# A helical minibinder against a plasmid stabilization system protein

A tryptophan on a loop marks one end of this binding site, which runs on across a helical face of aromatic, aliphatic and charged side chains. The target is a plasmid stabilization system protein from candidate phyla bacteria, and the binder has 93 residues. Every structure and outcome here reflects a computational model's view of the interface, not a bench measurement.

Target: MELRFRESAVVDVRTFVTSYIEGFFELYSDTGIWSEDAILQNVFSNGEKLFRDLYDAIEMQLSGSRVLGRKKLDRGWYECRFRSGTRLIIVYYSEDKKARIRWIESMHIERKPIIF

Starting binder: MDKEFEKKLKKQQREIFRILKSMETKEELKEFKEDLKELLKKAEELLKEVEKSPDSGSPETQRLIRAIRLFIVVLIVIILLIKAFERYFGRNQ

Here is the predicted structure of the unmutated complex.
């Protein structure tokens, strides 16, 4: 099946990554001790890696013909729960079997404290 | 005076994150990215002007310079994030 993201799911991922990045900038601003290079390496590189890892984890779990441990919901939707590292991810999806498309409709991604 | 400007920069930073989180379409993201590039240019011009100031060596002015530099880094990171979002989601929407 081909995996595709509804705009609502794209917004969910973008909002999560953006909030993660925002949290780092608030922390750096409060400490008052930082370098431009350290921020760029830690904040953007970690944020981009987080985004890439989320995307890859979702594709790994949901792009196959079989989705293990899915829970059937109302109106032809499904719930899939899995972990990427220690982070819980809940994906809500539907299937268009004629088009062979699995639509990711929305998701919830577990927030974790920023650790230094 | 410099502390009020730092507060304005932090407020604008929070507003930029809020706007980014509220965006719904790829076209809105593209327009916002261009707005941020223009703002980045203005922030870089301001930094250059403050660094040329006669009191640029003072503790207050150095703190302002660091605040402007942080704001510039925020803008750069957000612009790069928008480019990454465009790259990864363009095919799969």
């Amino acid at each position: 099946m081909e995996l595709r993201f509804r705009e609502s799911a794209v917004v969910d991922v973008r909002t999560f990554v953006t909030s993660y990045i925002e949290g780092f900038f608030e922390l750096y601003s409060d400490t008052g001790i930082w370098s431009e290079d350290a921020i760029l390496q830690n904040v953007f590189s970690n944020g981009e890696k987080l985004f890439r890892d989320l995307y890859d984890a979702i594709e790994m779990q949901l792009s196959g013909s079989r989705v293990l441990g899915r829970k059937k919901l109302d109106r032809g939707w499904y719930e899939c729960r899995f972990r990427s590292g220690t982070r819980l991810i809940i994906v809500y999806y539907s299937e268009d079997k004629k088009a062979r498309i699995r639509w990711i409709e929305s998701m919830h991604i577990e927030r974790k404290p920023i650790i230094f | 005076m410099d502390k009020e400007f730092e507060k304005k920069l932090k407020k604008q930073q929070r507003e930029i994150f809020r706007i980014l989180k509220s965006m719904e379409t790829k076209e809105e993201l593209k327009e916002f990215k261009e707005d941020l590039k223009e703002l980045l240019k203005k922030a870089e011009e301001l930094l250059k002007e403050v660094e040329k100031s006669p009191d640029s060596g003072s503790p207050e002015t150095q703190r302002l310079i660091r605040a402007i530099r942080l704001f510039i880094v925020v803008l750069i990171v957000i612009i790069l994030l928008i480019k990454a979002f465009e790259r990864y989601f363009g095919r799969n929407q």

The binder's first helix lies against target T15, T18 and E22. Its third helix runs from the tryptophan, W34, past target F25 and F44 to F51 and Y55. Replacements always refer to the binder, and each mutant is made from, and compared with, the best design so far.

## K10A/L80T

The model says K10A/L80T weakens the interface. Binder K10, in the first helix, gives up its salt bridge to target D30, and alanine makes no lasting contact. In the third helix, T80 still meets target F44, but with a smaller, more polar side chain than leucine. Either change could outweigh the new contacts from binder L81 and A84 to target F51. The starting design stays.

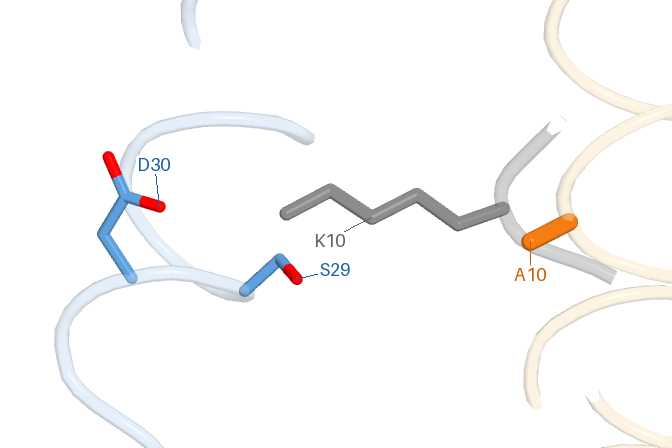
K10A near target S29 and D30, with the old side chain gray, the new one orange and target residues blue. Each close-up shows one of several predicted models, with close polar atoms joined by dashes; a bond that most other predictions lack is treated as absent in the text.

## L70I/A84L/Y88A

With L70I/A84L/Y88A, predicted binding improves. All three lie in the third helix. Binder A84 only grazes target F51, whereas leucine rests against both F51 and E48. One turn along, A88 keeps the tyrosine's contact with F51 but loses target R52.

Binder I70 leaves the leucine's place against target F25, S29 and W34 and just brushes E36 and I39. Nearby, binder R66 gains a salt bridge to E36 and a hydrogen bond to the W34 backbone. Better coverage of F51 and this polar anchor are both plausible contributors. All three replacements carry forward.

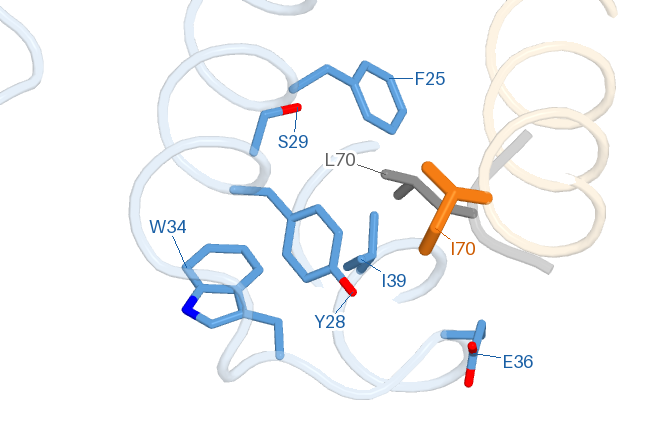
L70I among target F25, S29, W34, E36 and I39.

## F17K/K21E

F17K/K21E makes binding drop steeply, per the model, which can no longer place the binder reliably. In the first helix, binder F17 had covered target T18, I21, E22 and F25, while K21 lay along T15 and T18 and formed a salt bridge with E22. The mutant puts a charge in place of the ring and an acid opposite E22, and either could be costly.

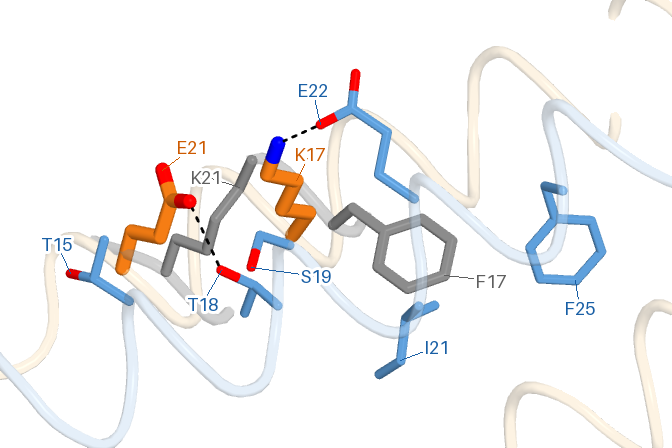
F17K/K21E overlaid on the earlier pose, with target T15, T18, I21, E22 and F25.

## R14N/L20Y/A88P

The computed expectation is that R14N/L20Y/A88P weakens binding. Binder position 14 has no persistent target contact as either residue. Y20 keeps the leucine's contact with target T18 and adds contact and a backbone hydrogen bond with target R14. P88, however, loses target F51. Proline lacks the amide hydrogen a helix needs, so I suspect it disturbs the end of the third helix, masking any benefit from the tyrosine. None is kept.

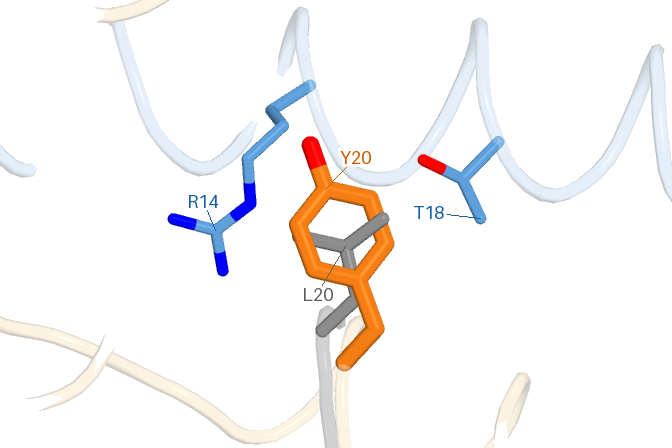
L20Y beside target R14 and T18.

## L81A/F89Q

For L81A/F89Q, the predicted verdict is a severely impaired binder, with no dependable binding position. Binder L81 had bridged target I21 and F44, and F89, at the end of the third helix, had sat among target F5, V10, V13, F51 and Y55. Shortening one and making the other polar probably leaves both greasy patches poorly covered.

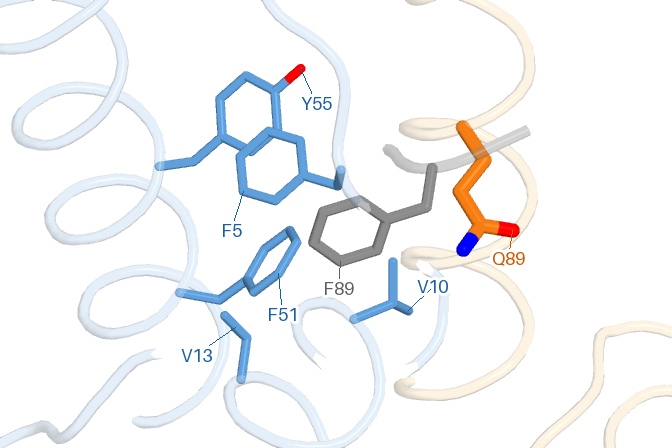
F89Q overlaid on the earlier pose, among target F5, V10, V13, F51 and Y55.

## E24I/F85R

The model says E24I/F85R greatly weakens the interface, and it finds no convincing arrangement. Binder E24, in the loop after the first helix, had only skimmed target E7, V11 and R14. Binder F85 had lain against target R14, V17 and F51. Arginine there would bring a positive charge into a largely nonpolar space beside another arginine, which seems the likelier problem.

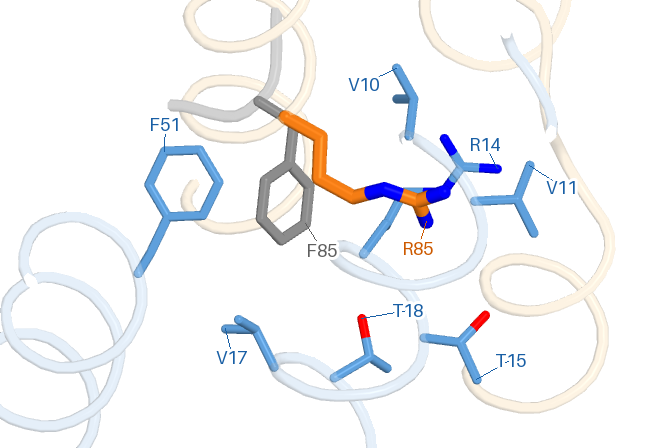
F85R overlaid on the earlier pose, near target R14, V17 and F51.

## F85D/Q93H

With F85D/Q93H, modelled binding weakens sharply. Binder D85 does form a salt bridge with target R14, but it loses the ring's contacts with V17 and F51. At the binder's C terminus, H93 drops the glutamine's faint contact with target R4 and F5. Despite some gains elsewhere, binder I76, L81 and F89 part from target L40, F44 and F5, respectively. Pairing the charge apparently cannot make up for the lost nonpolar contact.

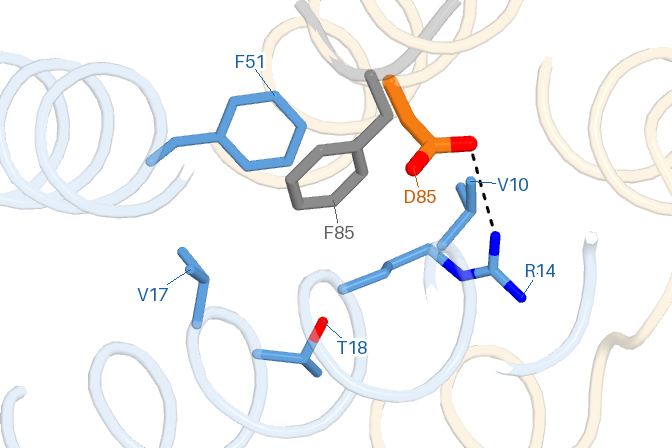
F85D with target R14, V17 and F51.

## F17Y/F89H

F17Y/F89H sends predicted binding far down, leaving the binder's placement uncertain. Tyrosine adds a hydroxyl to the ring that lay by target I21 and F25, and histidine offers a smaller, more polar ring to the pocket around target F51 and Y55. Aromatic character alone seems insufficient at one or both positions.

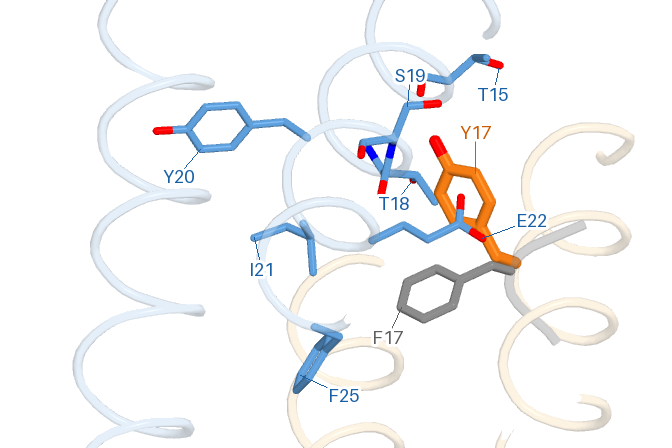
F17Y overlaid on the earlier pose, near target T18, I21, E22 and F25.

## F17Y/L20H

F17Y/L20H is expected to weaken binding greatly, and no reliable complex emerges. Binder L20 had rested on target T18, so both replacements add polarity around that residue. F17Y is common to this mutant and the previous one, which casts suspicion on the hydroxyl without isolating it.

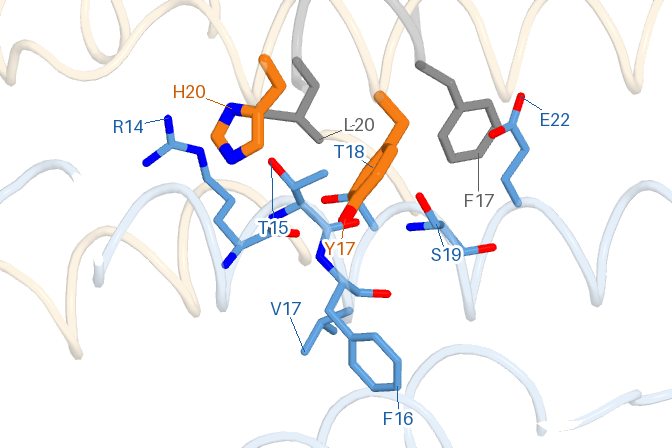
F17Y/L20H overlaid on the earlier pose, near target R14, T15, T18 and E22.

## L81S/F89Y

The computed verdict on L81S/F89Y is a much poorer binder, with no settled position on the target. Serine, like alanine earlier, is probably too short to span target I21 and F44. Tyrosine keeps a ring at binder position 89 but may bury an unpaired hydroxyl. Since position 81 shrinks in both mutants, it could account for much of either loss.

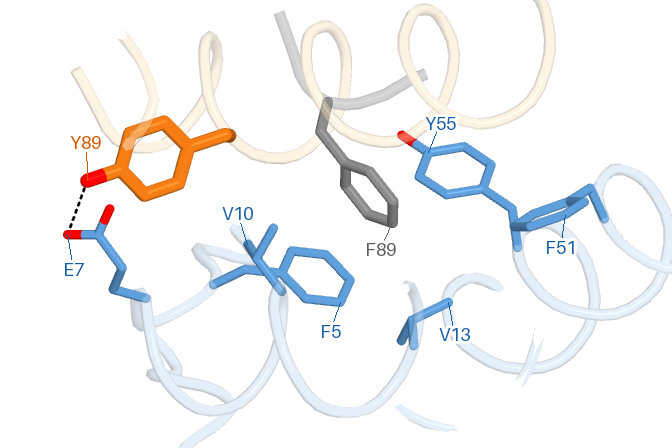
F89Y among target F5, V10, V13, F51 and Y55.

## F17E/Q93D

The model says F17E/Q93D badly weakens the interface, and it cannot dock the mutant with confidence. Binder Q93 had hardly engaged target R4 and F5, so I would look first at position 17. Glutamate there removes the ring from target I21 and F25 and sets a like charge beside E22.

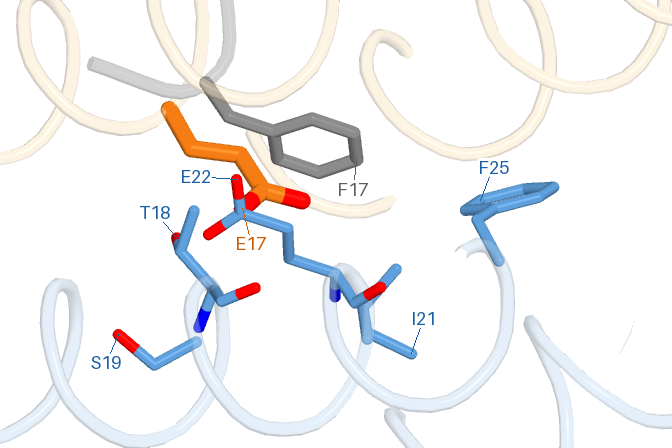
F17E overlaid on the earlier pose, near target T18, I21, E22 and F25.

## V73L/L84F

With V73L/L84F, predicted binding weakens greatly. Binder L73 keeps the valine's contacts with target E36 and L40 but loses F25, while F84 meets the same E48 and F51 as leucine. Along the same helix, binder I76, L81 and F89 lose target L40, F44 and Y55, respectively. The extra bulk may prop the helix away from the surface.

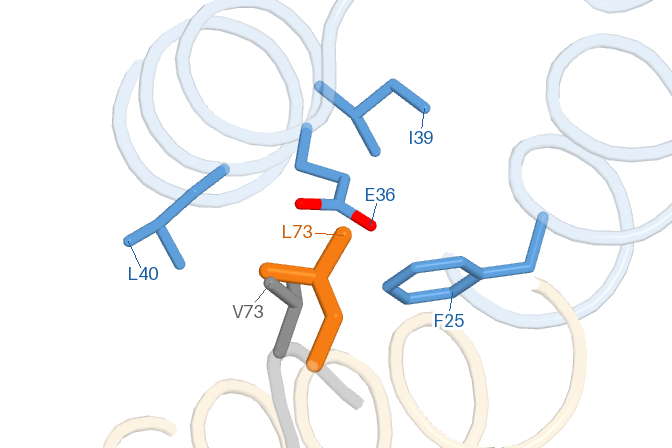
V73L with target F25, E36, I39 and L40.

## E24W/R66I

E24W/R66I makes binding fall steeply, per the model, and the binding mode becomes uncertain. Isoleucine cannot reproduce binder R66's salt bridge to target E36 or its hydrogen bond to the W34 backbone. Losing that anchor is a reasonable explanation, though a bulky tryptophan in the binder loop near target R14 may also interfere.

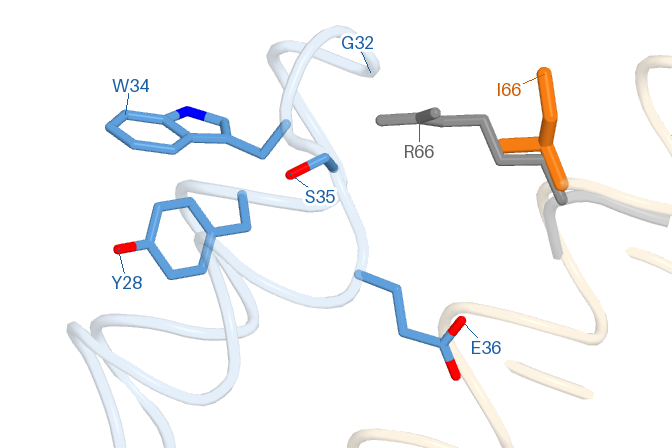
R66I near target G32, W34 and E36.

## I19T/K26P

The prediction is that I19T/K26P strengthens binding. Binder position 19, in the first helix, has no stable target contact before or after. P26 lightly brushes target E7, where lysine made no lasting contact. These contacts do not explain the gain. Proline often suits the start of a helix, so it may steady the binder's second helix. Both replacements carry forward.

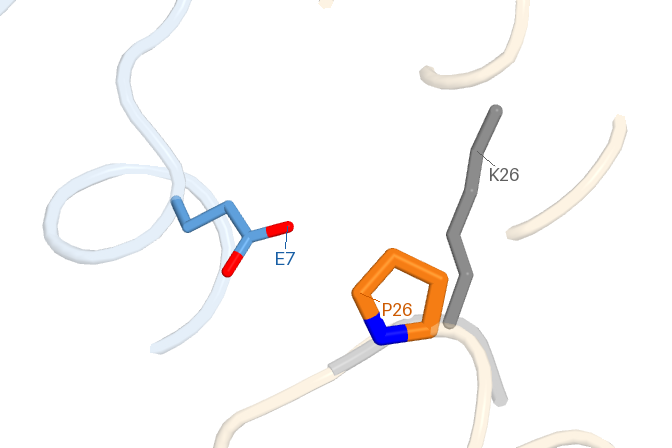
K26P beside target E7.

## V77I/F85Y

For V77I/F85Y, the modelled verdict is an improved binder. Binder Y85 retains the phenylalanine's contacts with target R14, V17 and F51, and adds hydrogen bonds to the backbone of R14 and T18 and to the T18 side chain. Here a hydroxyl finds partners while the ring stays in place.

Binder I77 trades the valine's contacts with target F25 and F44 for L40 and V43. Around target F25, binder I70 gains contact as V73 loses it. The hydrogen bonds are an attractive explanation, but this repacking could also contribute. Both replacements carry forward.

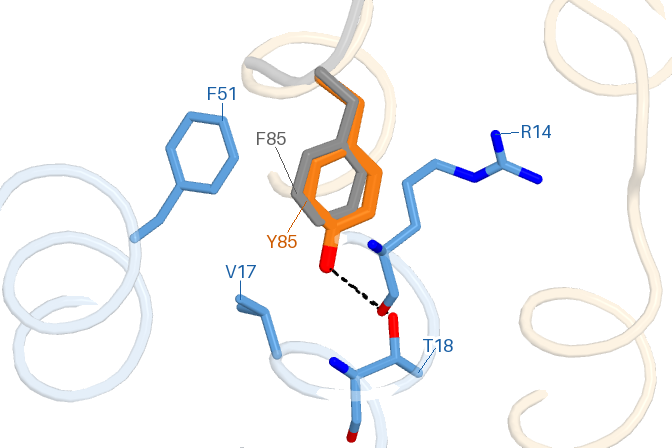
F85Y with target R14, V17, T18 and F51.

## V73F/Y85N

The model says V73F/Y85N weakens the interface drastically, leaving no trustworthy complex. Phenylalanine may crowd binder V73's place against target E36 and L40, as leucine may have earlier. Asparagine can form hydrogen bonds, but it lacks the tyrosine's reach and its ring against target V17 and F51.

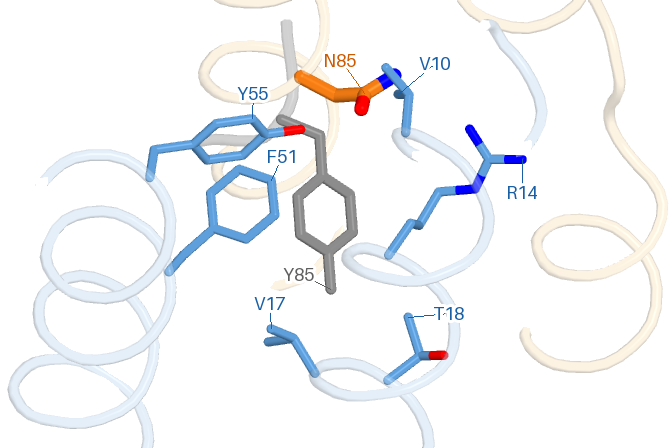
Y85N overlaid on the earlier pose, near target R14, V17, T18 and F51.

## E24M/Y85I

With E24M/Y85I, predicted binding weakens sharply, and the binder is not placed convincingly. Isoleucine is nonpolar but supplies neither the flat ring against target R14 and F51 nor the hydroxyl for T18. Binder E24 may matter too: its contacts are faint, yet every mutant replacing it fares badly, always alongside another substantial change.

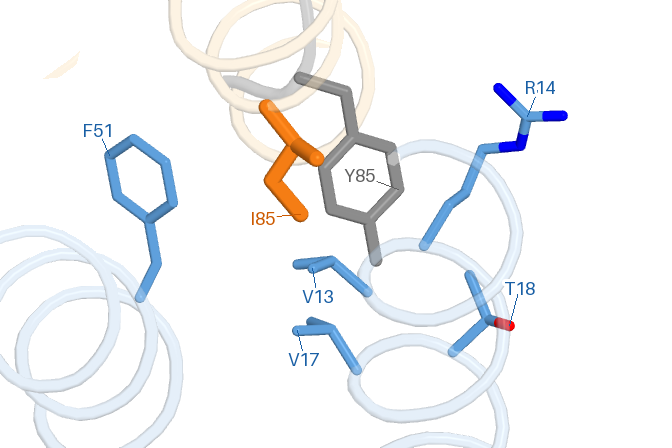
Y85I overlaid on the earlier pose, near target R14, V17, T18 and F51.

## What this target wants

The best design overall carries I19T/K26P/L70I/V77I/A84L/F85Y/A88A's parent change Y88A, seven replacements in all. Its modelled interface is confident, and it is predicted to bind far better than the starting design.

Final binder: MDKEFEKKLKKQQREIFRTLKSMETPEELKEFKEDLKELLKKAEELLKEVEKSPDSGSPETQRLIRAIRIFIVVLIIIILLIKLYERAFGRNQ

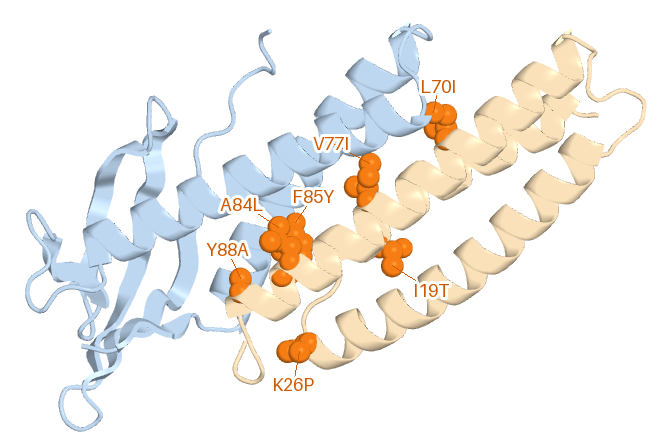
The final complex, with the target pale blue, the binder pale orange and side chains that differ from the start as orange spheres.

Because replacements always come in groups, preferences at single positions remain inferences. The predictions favor a closely fitted nonpolar face on the binder's third helix: V73 and I77 against target L40, L80 and L81 over F44, and L84 with a small A88 at F51. Position 85 appears to need an aromatic ring, preferably tyrosine, whose hydroxyl can pair with the target around T18. Phenylalanine is favored at binder 17, beside target F25, and at 89, in the pocket lined by F5, V10, V13, F51 and Y55.

At the edges, the predictions favor positive side chains facing the target's acids, with binder K21 at E22 and R66 at E36. They argue against charge at binder 17 or 85, added polarity at 17 or 89, shrinking 81, enlarging 73 and putting proline at 88. Binder E24 is safest left alone.